Side-chain substitutions in a nanobody against a Nocardia HIT domain-containing protein

A surface that mixes charged and nonpolar side chains poses a double problem, since a binder must cover the hydrophobic parts while compensating any charges that it removes from water. The site examined on the HIT domain-containing protein from Nocardia was of this kind, with acidic and basic groups set among alanines, valines, leucines and prolines on helices and adjoining loops. Nothing was assayed, and all structures and effects on binding were a model's predictions.

Target sequence: MSPVVHAGDLVLVTHRPADGEWARPGYLFVEPRRHVATLDLLDDAEMVAFARAVRSSMSVLRRVLEPAHVFTFVAGLSVAGVHLHQHIFTRPAGTARDVAWHDADFPGAPRIPASELDALCAELAAVWSADQ

Starting nanobody: QVQLQESGGGLVQPGGSLRLSCAASGFTFSDHHMYWVRQAPEKGLEWVSTIFKYDGSTYYKDSVKGRFTVSRDNAKNTLYLQMNSLKPEDAAQYYCATPRGYETGRLYRGQGTQVTVSS

Residues were numbered sequentially along each chain, without an antibody scheme. In the starting model, binder Y35, T50 and R106 made polar contacts with target E123, while framework W47 lay along the same helix. Binder K53 and D55 paired with target E66 and R63, respectively. Each trial modified the current lead, initially this design, and was judged against it.

Trial 1, E103D+R106K in CDR3, gave a large predicted loss. Binder R106 had formed a salt bridge with target E123 and rested against L120, whereas binder E103 only grazed target R111. Both substitutions kept the charge but shortened the side chain, so reach or shape may have mattered, although the variant could not be placed reliably.

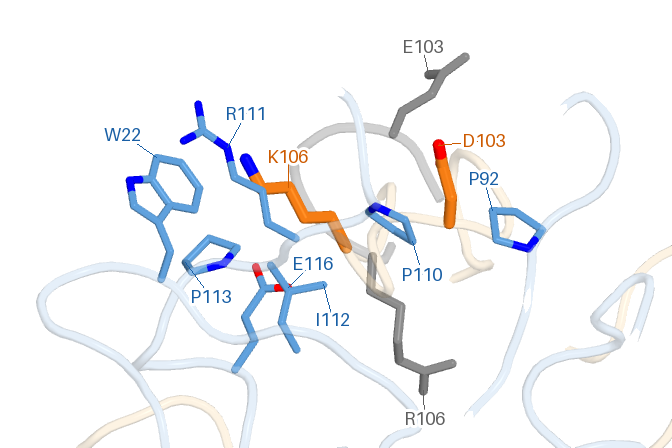
E103D+R106K is overlaid on the earlier pose, with old side chains gray, new ones orange and target residues, including R111, P113 and E116, blue. Throughout, dashed lines are the polar contacts of just the one model drawn; the text follows the consensus of the predictions, so the two can differ.

In trial 2, H33N+R106T underperformed badly in silico. Binder H33 in CDR1 had hydrogen-bonded to the backbone of target R63 and leaned on E66. No dependable pose emerged. Threonine could not replace the arginine's salt bridge, but either substitution might have been responsible.

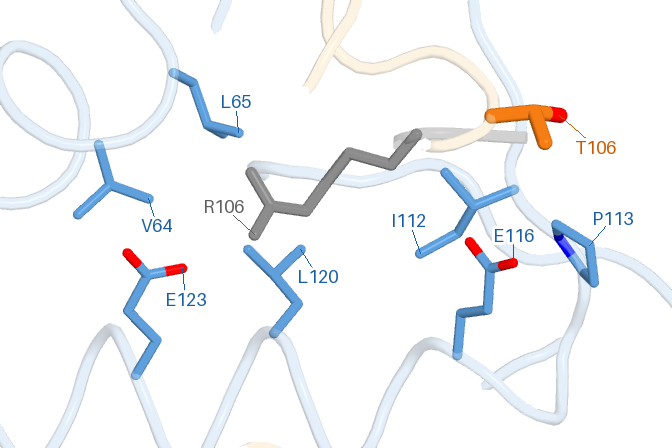
R106T is shown with target E116, L120 and E123.

Trial 3, S57Q+Y59L in CDR2, was predicted to be very harmful. Binder S57 had little contact, but Y59 had hydrogen-bonded to target R63 and D131 while covering V127 and A130. Leucine lacks both the ring and the hydroxyl, a plausible cost, though the new contacts remained uncertain.

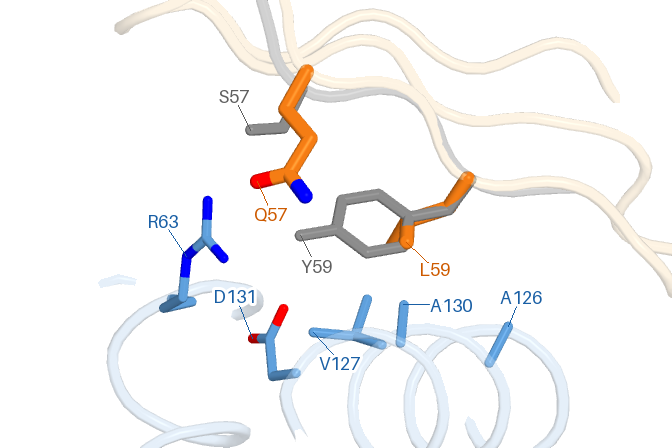
S57Q+Y59L is overlaid on the earlier pose beside target R63, V127, A130 and D131.

With T104K in trial 4, predicted affinity was lower. Binder T104 in CDR3 had only brushed target R111, and the variant lacked a trustworthy pose, so the contacts did not explain the result.

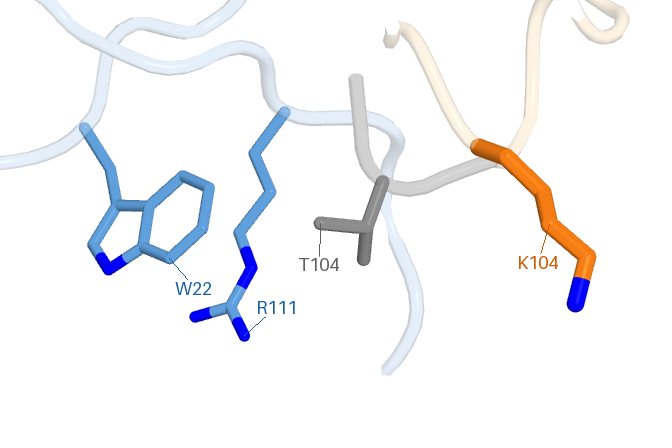
T104K is shown near target W22 and R111.

Trial 5, H33R+Y35N in CDR1, produced a large predicted gain and became the current lead. Binder R33 exchanged histidine's contacts for a salt bridge to target E123, packing against V64 and a hydrogen bond to its backbone. Binder N35 scarcely reached E123, to which tyrosine had been hydrogen-bonded. Nearby, binder F52 gained contact with target V127, and binder S57 bonded to target R63. The smaller residue at 35 may have made room for arginine to reach the carboxylate.

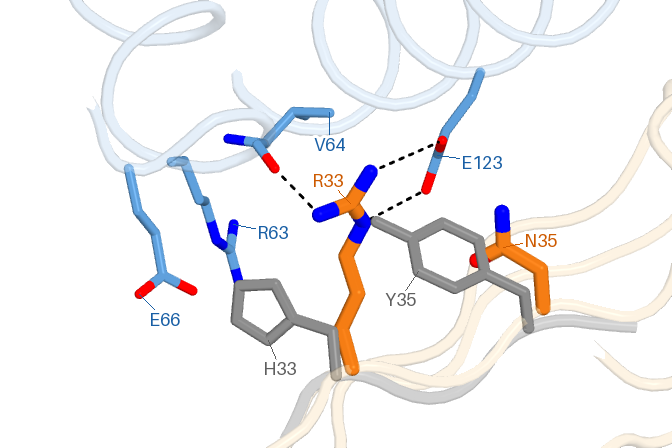
H33R+Y35N is shown with target R63, V64, E66 and E123.

Trial 6, N35Y+S57D, was far inferior by the score. It returned a bulky ring to the vicinity of target E123 and replaced the serine bonded to target R63. Crowding of binder R33 was one possible cause, but no reliable pose was available to check it.

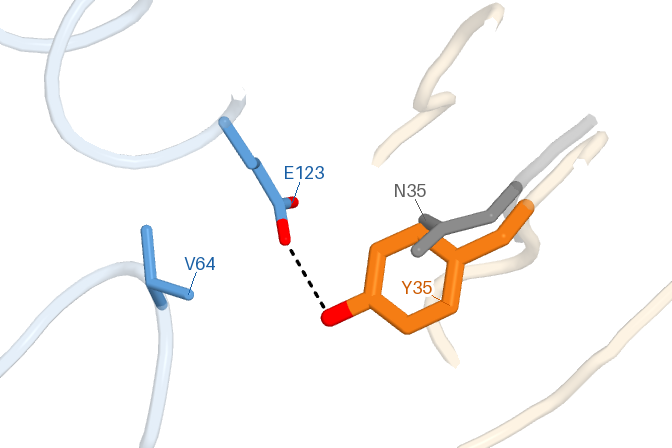
N35Y is shown with target V64 and E123.

In trial 7, T50R in CDR2 sharply lowered predicted affinity. Binder T50 had sat against target E123 and hydrogen-bonded to it. Although arginine complements that charge, the variant could not be positioned with confidence, suggesting that this spot had room only for a small side chain.

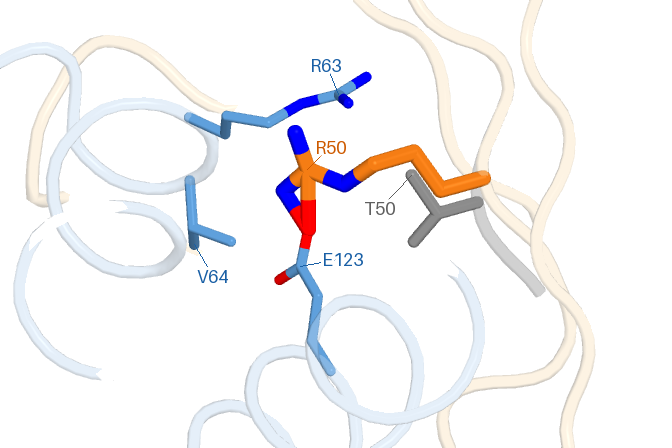
T50R is shown with target R63, V64 and E123.

Trial 8, R33L+K53Y, brought a large predicted loss. The substitutions removed the positive charges that had paired with target E123 and E66, respectively. The resulting pose was uncertain, but neither neutral replacement could have sustained a salt bridge.

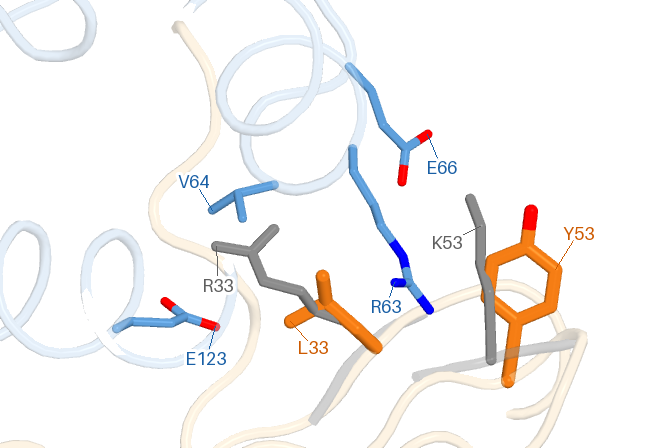
R33L+K53Y is overlaid on the earlier pose near target V64, E66 and E123.

Trial 9, R33H alone, strongly underperformed in silico. Histidine rested on target E66, giving up arginine's contacts with V64 and E123, and binder S57 lost its bond to target R63. Binder N35 gained a hydrogen bond to E123, but this neutral partner apparently could not stand in for a charged one.

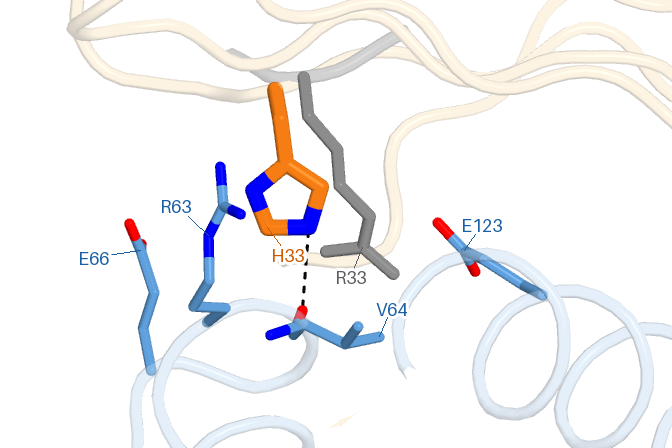
R33H is shown with target R63, V64, E66 and E123.

In trial 10, T104K was predicted to be helpful, and it joined H33R+Y35N in the current lead. Threonine had lightly touched target P110 and R111, whereas lysine made no persistent contact. The backbone of binder L107 gained a hydrogen bond to target E116, so the benefit may have come through an adjustment of CDR3. The contrast with trial 4 indicated that the effect depended on the surrounding sequence.

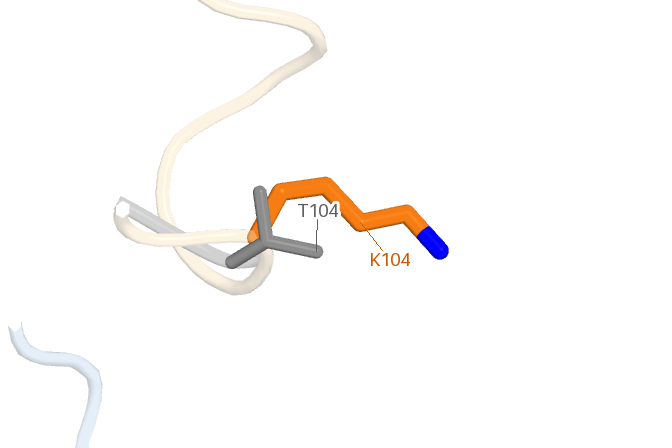
T104K is shown with no target residue close enough to draw.

Trial 11, N35Y+R100L, had much lower predicted affinity. Binder Y35 regained its hydrogen bond to target E123, while binder R33 switched its salt bridge from E123 to target E66. Neither residue at binder position 100 engaged the target steadily. This suggested competition between tyrosine and arginine for E123, although an indirect cost of R100L remained possible.

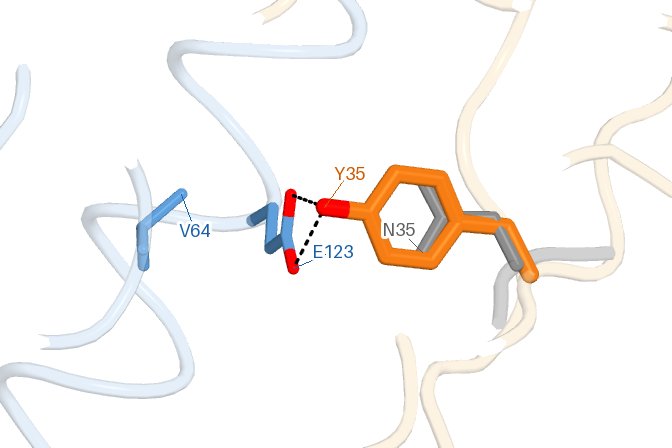
N35Y is shown beside target V64 and E123.

Trial 12, R33N+F52R, was predicted to be very harmful. Binder N33 lost the bridge to target E123, and R52 put a positive charge beside target R63, where phenylalanine had covered both R63 and V127. Binder D55 and S57 also lost their bonds to R63. Repulsion probably compounded the missing salt bridge.

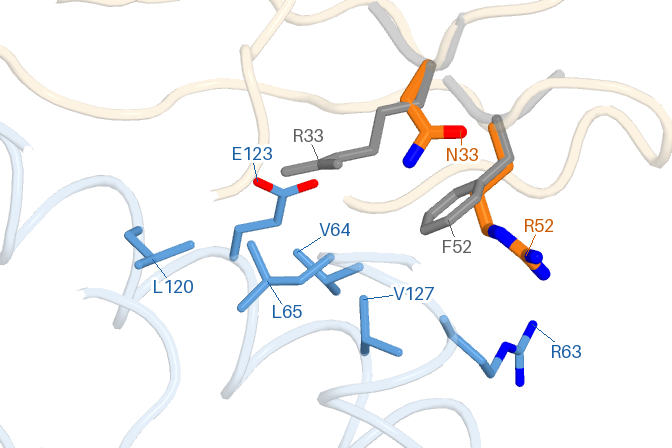
R33N+F52R is shown with target R63, V64, E123 and V127.

In trial 13, T50H+R106I was far inferior by the score. Binder R106 by then only rested on target P113, while binder T50 still hydrogen-bonded to target E123. No credible pose resulted. Excess bulk at position 50 would agree with trial 7, but its share could not be isolated.

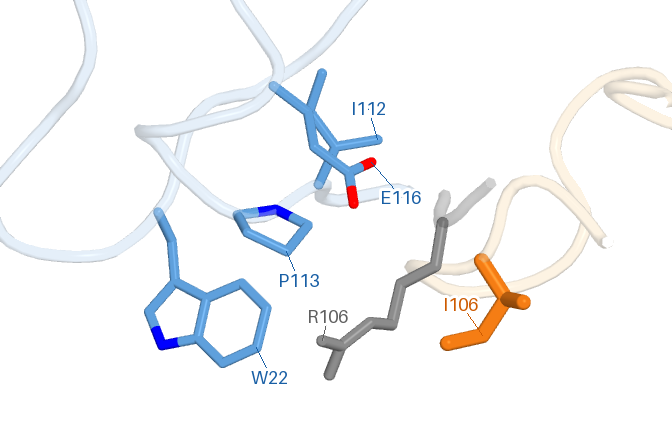
R106I is shown with target I112, P113 and E116.

Trial 14 applied R33H with K104 now present and gave a large predicted loss. Histidine hydrogen-bonded to the backbones of target R63 and V64, and binder L45 and R109 gained contacts with target E116. These additions apparently did not offset the loss of the E123 salt bridge and of contacts made by binder S57, Y59 and R106.

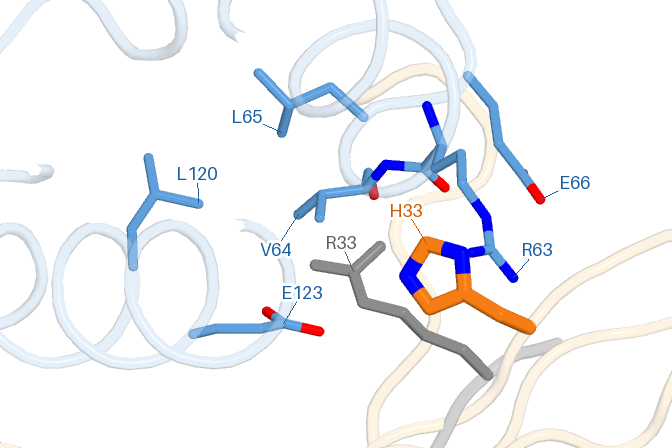
R33H is shown among target R63, V64, E66 and E123.

Trial 15, F52R+L107M, underperformed heavily in silico, and its binding mode was unresolved. Binder L107 had bonded to target E116 through its backbone, which methionine could also supply. Suspicion therefore fell, without proof, on replacing the aromatic ring beside target R63 with a like charge.

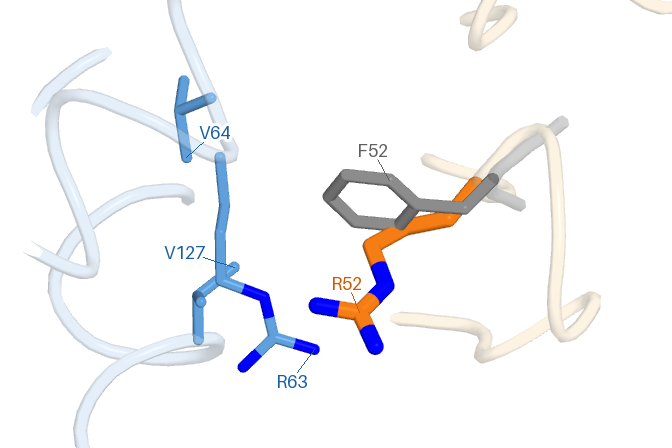
F52R is shown with target R63, V64 and V127.

For K53N+G105K in trial 16, predicted affinity was far lower. Binder N53 gave up the salt bridge to target E66, and K105 found no lasting partner where glycine had skimmed target I112 and E116. Hydrogen bonds from binder Y59 to target D131 and from binder L107 to target E116 also disappeared. Both the lost ion pair and a less flexible CDR3 may have contributed.

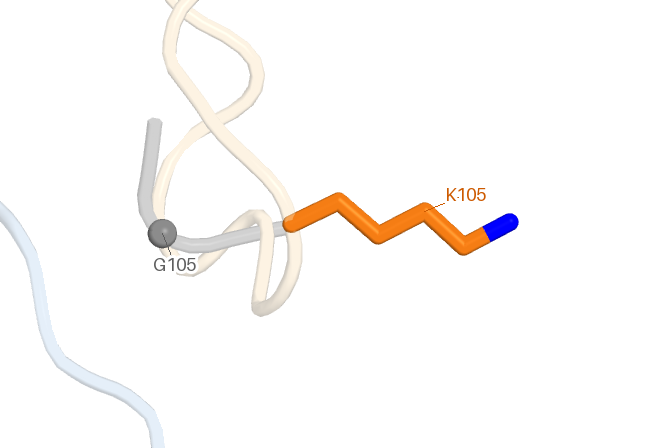
G105K is shown with the old binder overlaid on the new pose and no target residue near enough to draw.

Trial 17, R33H+P99R, outperformed the current lead in silico and replaced it. Binder H33 returned to target E66 and the R63 backbone. In CDR3, where proline had made no stable contact, R99 lay against target L120 and formed a salt bridge with E123. Binder F52 lost contact with target V127, and binder S57 with target R63. Since R33H alone had been a large predicted loss in the same background, P99R accounted for the rescue, probably by supplying the charge from another loop.

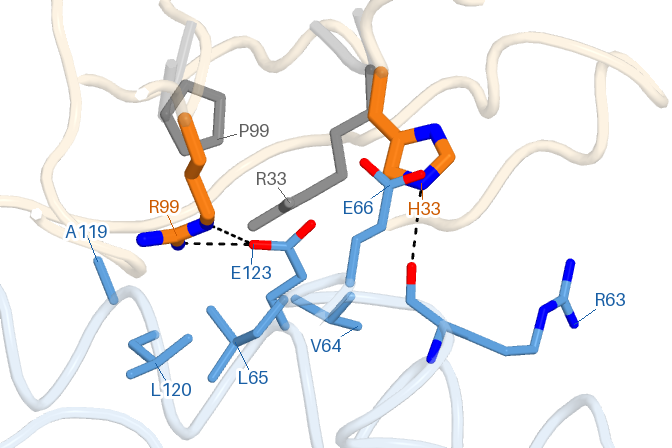
R33H+P99R is shown with target R63, E66, L120 and E123.

This variant was the best overall. It differed from the start by Y35N+P99R+T104K, was far superior to it by the score, and had a confidently predicted interface.

Final nanobody: QVQLQESGGGLVQPGGSLRLSCAASGFTFSDHHMNWVRQAPEKGLEWVSTIFKYDGSTYYKDSVKGRFTVSRDNAKNTLYLQMNSLKPEDAAQYYCATRRGYEKGRLYRGQGTQVTVSS

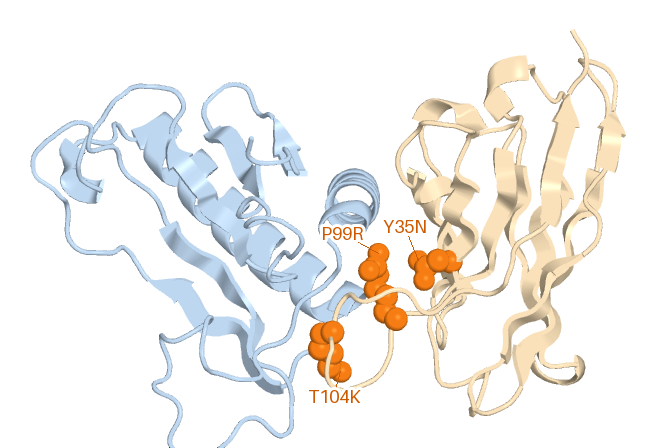
The final complex is shown with the target pale blue, the binder pale orange and the side chains of Y35N+P99R+T104K as orange spheres.

Taken together, the predictions favored an arginine directed at target E123 from binder position 99 or 33, accompanied by the small polar residues T50 and N35. They favored retaining complementary charges, with binder K53 facing target E66 and binder D55 facing target R63. Aromatic binder residues supplied much of the modelled packing: F52 against target R63, Y59 and the unvaried W47 along the helix bearing E123, and the likewise unvaried Y102 against target P92 and P110. Lysine at binder position 104 was favored only after CDR1 had changed. The predictions disfavored leaving E123 without a cationic partner and enlarging binder position 50. On the weaker evidence of paired substitutions, they also argued against arginine at 52, tyrosine at 35 alongside R33, and replacement of Y59 or R106.